The nanobody in this study covered a surface made mostly of β-strands on the pyrimidine/purine nucleoside phosphorylase of Pelobacter propionicus. There, a cluster of aromatic and sulfur-containing side chains lay among polar and charged residues. All structures and binding outcomes described here were predicted by computation, and none was measured.

Target sequence: MSEFSNVTVIKKANIYFEGKVASHTVLFPDGTKKTLGIMQAGDYEFSTANAEVMEILSGTLEWQMKGECCWKTIGAGESFQIPADSVFLMKVPAVADYCCSYIQ

Starting nanobody, numbered sequentially along its chain: EVQLVESGGGLVQPGGSLRLSCAASGFVFKGWRTSWVRQAPGKGLEWIGRIFSSGSTAYNPSLKSLVTISRDNSKNTLYLQMNSLRAEDTATYYCAREVLDMGGPLLIWGQGTTVTVSS

Predicted complex (target, then binder):
């Protein structure tokens, strides 16, 4: 089980999709950020400004870049990267727990 | 480099019309939701409306009868048509690329173009 030490956690949650997705921003001493979040069951469309690495902490979901033909399955302990300036989709059949890193 | 550059602002008389343009570069414009926002002097940001990649639109209900948002994907350009302008429409107008990342919604906006409605 991994943990973060010596970080600042922003108290106010980020809440979107009518409460189906919620996250907290974690700020690191080097100026970078991550978000720790929960997704309820649902189908989601997300986008990126910076490239992102999605780490799934619990649950299983399917994802793809928008416009691709085939869904990829991802589960706990696995990660995937989304390029900057992109749109991606997720099918989340049951609650999933994630950590997202933002690559500058 | 991602850029959004607004133009078409200026001085216009009350009751007049104006079309603002937003030139986009550095990203795949046709695939993104984009929006217009404005900021009147001394006031906060006011959302005007959004245009989806499909071409459909959603508007701030208080402004819906006065504005039309459109896009031309062949020119990578977003438009805001404003009619029946009033002094209260004096503001800096920004176009924005909407991003919904895993930390929530955010806007990436341009430098703005100023509209002054005055007789």
């Amino acid at each position: 089980m991994s943990e973060f030490s010596n970080v600042t956690v922003i108290k106010k949650a980020n809440i979107y999709f009518e409460g189906k997705v919620a996250s907290h921003t974690v700020l690191f001493p080097d100026g970078t950020k991550k978000t720790l979040g929960i997704m309820q069951a649902g189908d989601y469309e997300f986008s990126t400004a910076n490239a992102e690495v999605m780490e799934i902490l619990s649950g299983t979901l399917e994802w793809q870049m928008k416009g691709e033909c085939c869904w990829k399955t991802i589960g706990a302990g696995e990660s995937f990267q989304i390029p900057a300036d992109s749109v991606f989709l997720m099918k989340v059949p049951a609650v999933a727990d994630y950590c997202c890193s933002y690559i500058q | 480099e991602v850029q959004l550059v607004e133009s078409g602002g200026g001085l216009v008389q009350p009751g007049g019309s104006l079309r603002l343009s937003c030139a986009a570069s550095g990203f795949v414009f046709k695939g993104w939701r984009t929006s217009w926002v404005r900021q009147a002097p001394g006031k906060g940001l006011e959302w005007i409306g959004r245009i989806f990649s499909s071409g459909s639109t959603a508007y701030n209900p208080s402004l819906k009868s006065l504005v039309t948002i459109s896009r031309d994907n062949s020119k990578n350009t977003l438009y805001l048509q404003m009619n029946s302008l009033r002094a209260e429409d004096t503001a800096t107008y920004y176009c924005a690329r909407e991003v919904l990342d895993m930390g929530g919604p955010l806007l990436i906006w341009g430098q703005g173009t100023t509209v002054t409605v005055s007789s």

The nanobody made most of its contacts through its third complementarity-determining loop, CDR3, with support from CDR1. The starting design was the first lead, and each new design was made from, and compared with, the current lead.

The first substitution was arginine 97 to phenylalanine in CDR3, where the arginine had formed a salt bridge with target Asp85. The design ranked far lower. It could not be placed on the target with confidence, suggesting that the charge pair had helped to hold the loop.

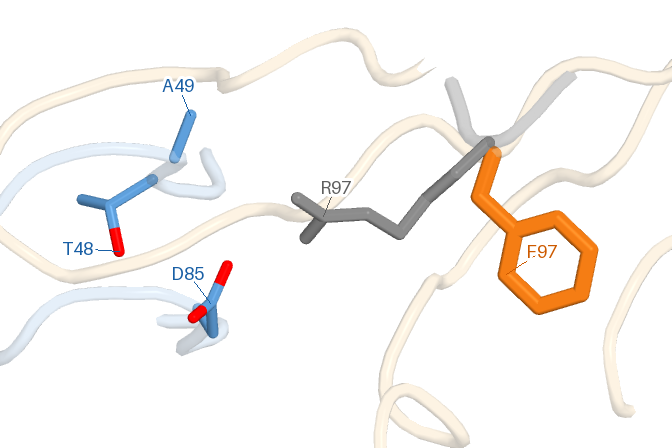
Arginine 97 to phenylalanine, overlaid on the lead's pose, with the old side chain gray, the new one orange, and target Thr48, Ala49 and Asp85 blue. In every panel, a dashed line is a polar contact in that particular model; a bond that most other predictions lack is treated as absent in the text.

Methionine 102 to asparagine altered a CDR3 residue nestled among target Phe46, Met54, Phe88, Met90, Tyr98 and Cys100. This design was predicted to bind far more weakly, and no reliable complex emerged. A short, polar amide was probably a poor match for such hydrophobic surroundings.

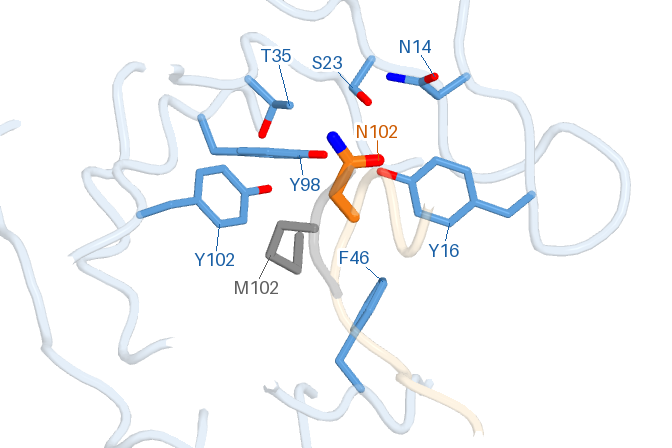
Methionine 102 to asparagine, overlaid on the lead's pose, with target Tyr16, Phe46 and Tyr98.

Next came aspartate 101 to arginine. This CDR3 aspartate had shared a backbone hydrogen bond with target Ser47, rested on Tyr102 and lain near the like-charged Glu52. The design was far inferior by the score, and its placement was uncertain. Although arginine offered a complementary charge, it may have been too long for the space.

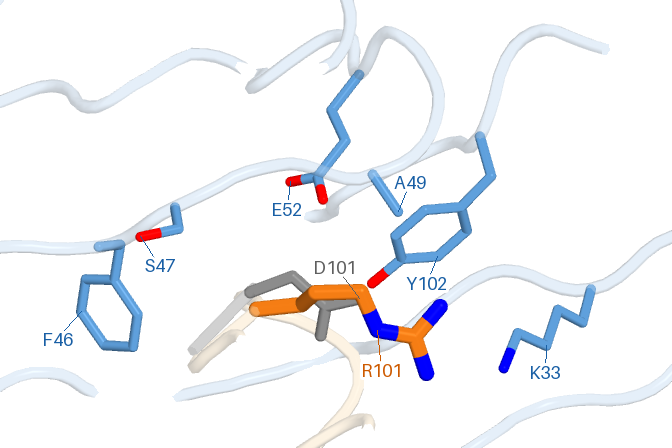
Aspartate 101 to arginine, with target Ser47, Glu52 and Tyr102.

One design combined arginine 97 to leucine, valine 99 to lysine, leucine 100 to isoleucine and methionine 102 to phenylalanine. Between the salt bridge and the methionine, Val99 had touched target Thr48 and Ala49, and Leu100 had met target Tyr16, Phe17 and Phe46. The result was expected to be a far weaker binder. No dependable binding mode was found, and no single substitution could be blamed.

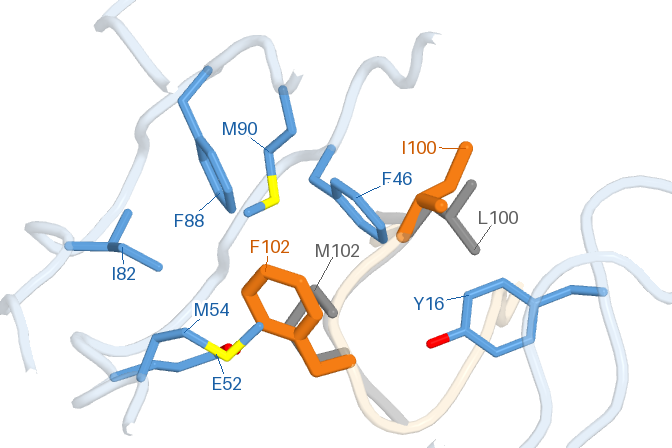
Methionine 102 to phenylalanine and leucine 100 to isoleucine, with target Tyr16, Phe46, Met54 and Phe88.

Arginine 97 to tyrosine replaced the partner of target Asp85 with a phenol. It ranked far lower, without a trustworthy pose. A hydroxyl can donate a hydrogen bond to a carboxylate, but here it apparently could not stand in for a positive charge.

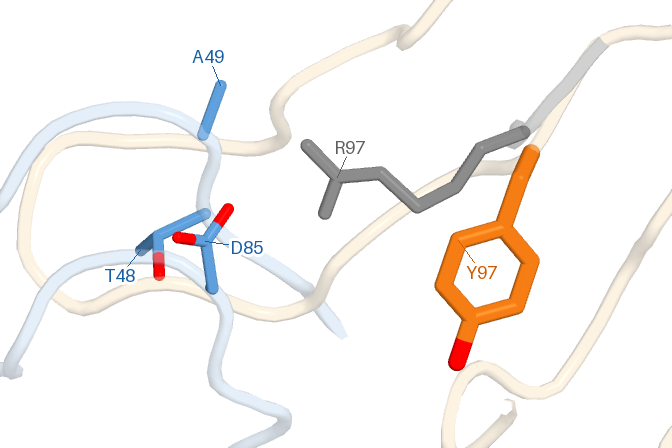
Arginine 97 to tyrosine, overlaid on the lead's pose, with target Thr48, Ala49 and Asp85.

Tryptophan 32 to glutamine was tried with arginine 97 to glutamate, methionine 102 to tryptophan and glycine 103 to leucine. In CDR1, Trp32 had covered target Ser47, Asp85, Ser86 and Val87, while the Gly103 backbone had hydrogen-bonded to target Asn14 and Tyr102. Far weaker binding was predicted, and the geometry remained unresolved. Repulsion between the new glutamate and target Asp85 was one of several plausible causes.

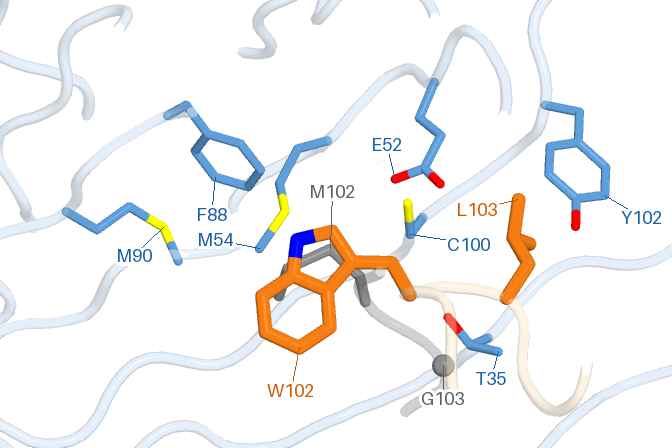
Methionine 102 to tryptophan and glycine 103 to leucine, with target Met54, Phe88, Met90 and Tyr102.

Another design joined glycine 31 to aspartate, arginine 97 to glycine, leucine 100 to isoleucine and glycine 104 to proline. Gly31 had only grazed target Val87, and Gly104 target Tyr16. By the score it was far inferior. With no credible complex to inspect, the missing salt bridge was a likely contributor, though the substitutions could not be separated.

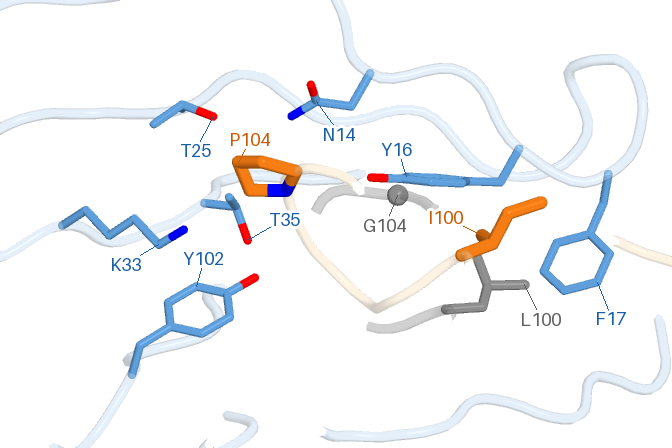
Leucine 100 to isoleucine and glycine 104 to proline, with target Asn14, Tyr16 and Phe17.

Aspartate 101 to serine changed the residue beside target Glu52 and Tyr102. The design ranked higher and became the current lead. The serine hydrogen-bonded to Glu52, and nearby backbone bonds rearranged, with binder Gly104 gaining one to target Tyr16 and binder Gly103 losing one to target Asn14. A small hydroxyl side chain had probably turned a repulsion into an attraction without adding bulk.

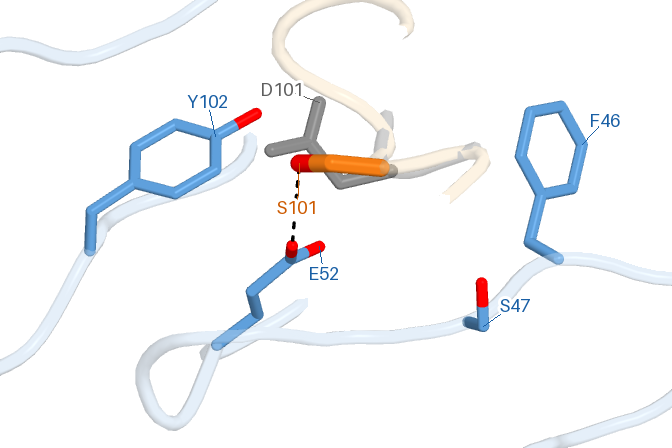
Aspartate 101 to serine, with target Phe46, Ser47, Glu52 and Tyr102.

On this background, tryptophan 32 to leucine exchanged the ring lying across target Ser47 and Asp85 through Val87. The variant was expected to be a weaker binder. Leucine merely brushed Val87, although binder Phe27 now reached Asp85. The patch seemed to need the breadth of an indole.

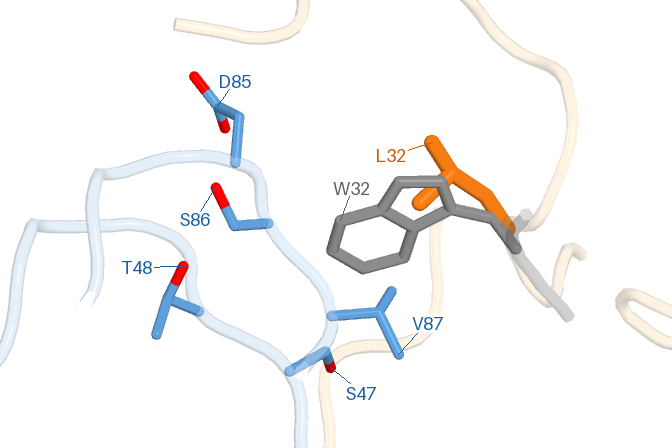
Tryptophan 32 to leucine, with target Ser47, Asp85, Ser86 and Val87.

Glycine 31 to histidine added a side chain where CDR1 had made only glancing contact with target Glu45, Lys66 and Val87. Predicted to bind far more tightly, this design took over as the current lead. His31 lay against Lys66 and Val87 and made a backbone hydrogen bond to Lys66, while the backbone of binder Ser101 gained one to target Tyr16. The ring probably used surface that glycine had left uncovered.

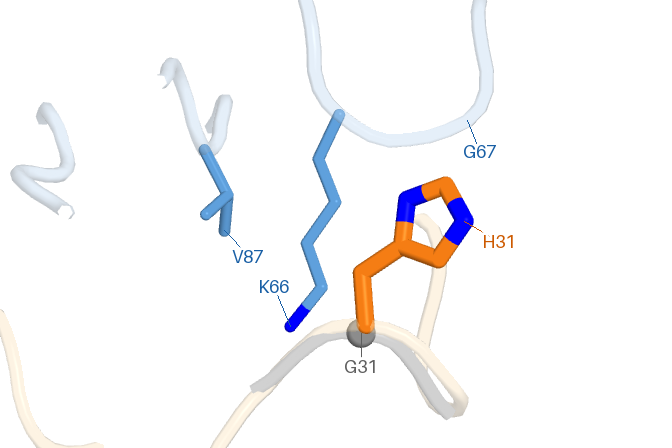
Glycine 31 to histidine, with target Lys66, Gly67 and Val87.

Methionine 102 to valine put a branched side chain into the target's hydrophobic cluster. It ranked lower. Valine still met target Phe46, Met54, Tyr98 and Cys100 but no longer reached Glu52, Phe88 or Met90, and binder Leu100 lost its packing against target Tyr16 and Phe46. The pocket appeared to reward length as well as hydrophobicity.

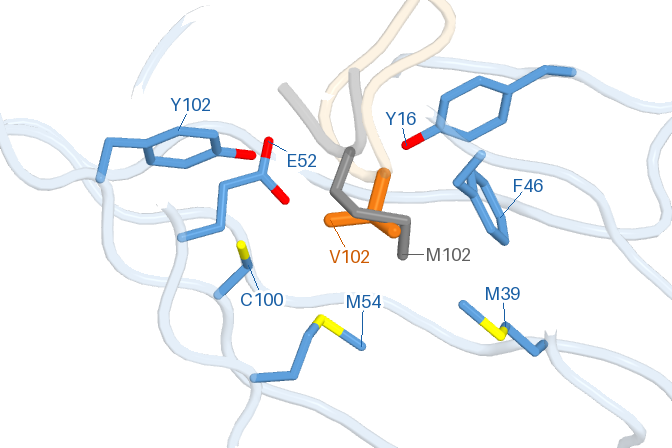
Methionine 102 to valine, with target Phe46, Met54 and Cys100.

Leucine 106 to glycine removed a CDR3 side chain that had just skimmed target Ala49. The design was inferior by the score. Gly106 made no lasting contact, binder Leu100 lost its packing on target Phe46, and the contacts of binder Met102 shifted. Glycine's flexibility may have loosened the loop.

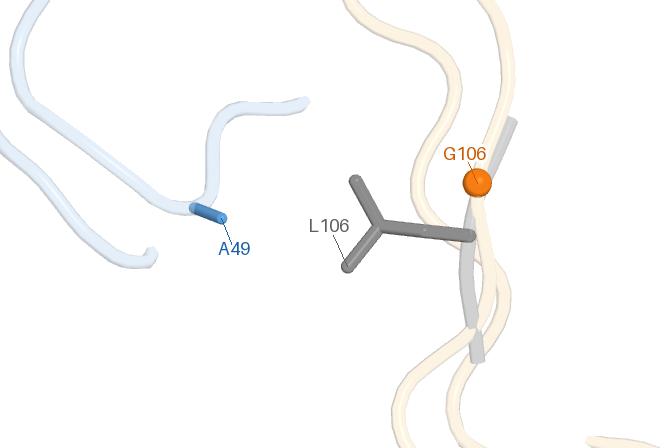
Leucine 106 to glycine, with target Ala49.

Threonine 34 to phenylalanine, glutamate 98 to histidine, glycine 103 to phenylalanine and leucine 106 to serine were made together. Thr34 had no steady contact, Glu98 and Leu106 had lightly touched target Ser47 and Ala49 respectively, and the Gly103 backbone had bonded to target Tyr102. The combination was superior by the score, and all four substitutions passed into the current lead. Phe103 spread over target Lys33, Lys34, Thr35, Glu52, Cys100, Ser101 and Tyr102, while the other new residues made little or no contact. Binder His31 and Met102 gave up hydrogen bonds to target Lys66 and Tyr102. The added packing may have helped, but no design isolated it from the other changes.

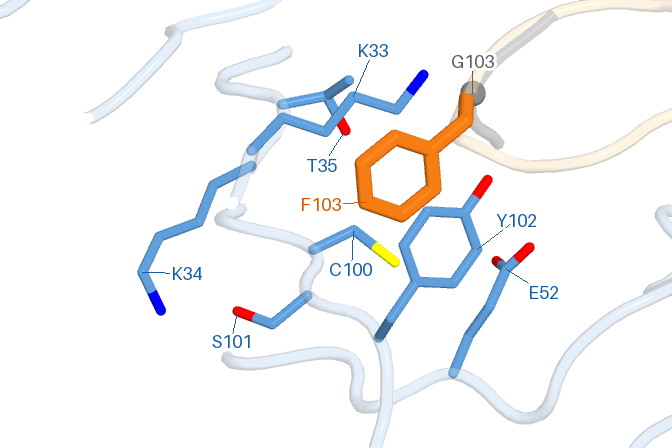
Glycine 103 to phenylalanine, with target Lys33, Lys34, Thr35 and Tyr102.

The next design carried histidine 31 to arginine, leucine 100 to phenylalanine, phenylalanine 103 to leucine and proline 105 to asparagine. The first three residues had packed around target Val87, Phe46 and Lys33 respectively, whereas Pro105 had scarcely met target Tyr16. It was predicted to bind far more weakly. Arg31 hydrogen-bonded to the target Lys66 backbone but lost the histidine's packing, and binder Met102 lost a backbone bond to target Glu52. Phe100 and Leu103 kept most of their predecessors' partners, and Asn105 settled against Tyr16, so the contacts only partly explained so large a fall.

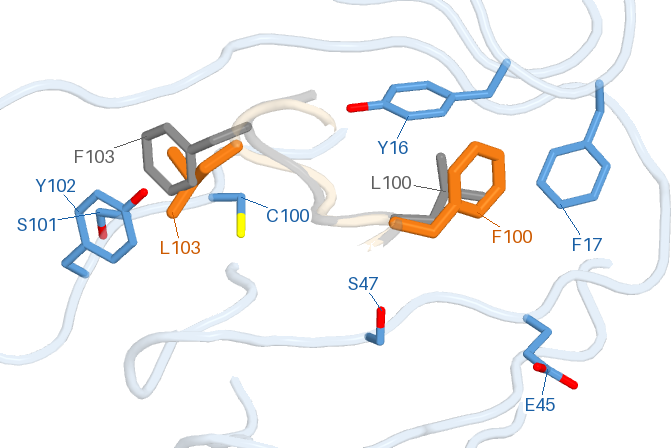
Phenylalanine 103 to leucine and leucine 100 to phenylalanine, with target Tyr16, Phe17, Cys100 and Tyr102.

Histidine 31 to tyrosine and tryptophan 32 to histidine were combined with serine 101 to tyrosine and phenylalanine 103 to methionine. The CDR1 pair had both lain on target Val87, and the CDR3 pair had both engaged target Glu52. The design ranked far lower. Positions 31 and 32 nearly lost touch with the target, Tyr101 lacked the hydrogen bond to Glu52, and the salt bridge from binder Arg97 disappeared, although Met103 retained most of the earlier packing. Together the substitutions may have shifted the seating of both loops.

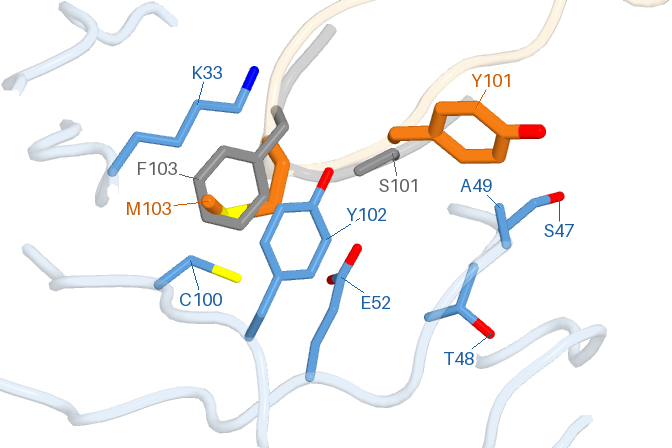
Phenylalanine 103 to methionine and serine 101 to tyrosine, with target Lys33, Ser47, Glu52 and Tyr102.

Histidine 31 to tryptophan enlarged the ring resting on target Lys66 and Val87. The design ranked about the same, and the current lead kept its histidine. Tryptophan held both contacts and added target Gly67, suggesting that the smaller ring already covered the useful surface.

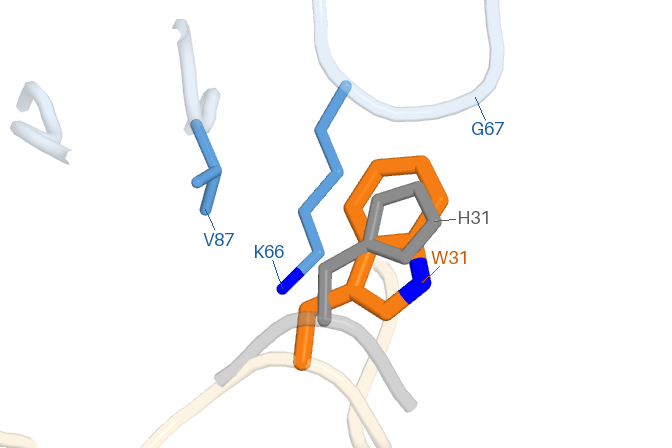
Histidine 31 to tryptophan, with target Lys66, Gly67 and Val87.

The best design overall carried His31, Phe34, His98, Ser101, Phe103 and Ser106. Its interface was modelled with confidence, and it was expected to be a far stronger binder than the starting nanobody.

Its sequence: EVQLVESGGGLVQPGGSLRLSCAASGFVFKHWRFSWVRQAPGKGLEWIGRIFSSGSTAYNPSLKSLVTISRDNSKNTLYLQMNSLRAEDTATYYCARHVLSMFGPSLIWGQGTTVTVSS

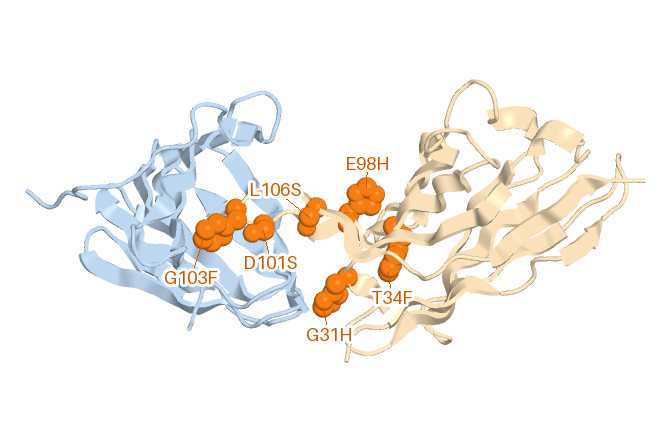
The whole final complex, with the target pale blue, the nanobody pale orange and the side chains that differ from the start as orange spheres.

The predictions favored a binder whose CDR3 placed a long, flexible hydrophobic side chain, Met102, among target Phe46, Met54, Phe88 and Met90, and a positive one, Arg97, against target Asp85. Binder position 101 suited a small hydrogen-bond donor facing target Glu52. Binder Val99, Leu100 and Phe103 supplied the surrounding packing, and the backbone at 100 and 101 paired with target Ser47, though the three packing residues were never varied alone. In CDR1, the predictions preferred a broad tryptophan at 32 and a ring such as histidine or tryptophan at 31, lying on target Lys66 and Val87. They disfavored losing the charge at 97, a short or polar residue at 102, aspartate or arginine at 101, a smaller side chain at 32, and glycine at 31 or 106.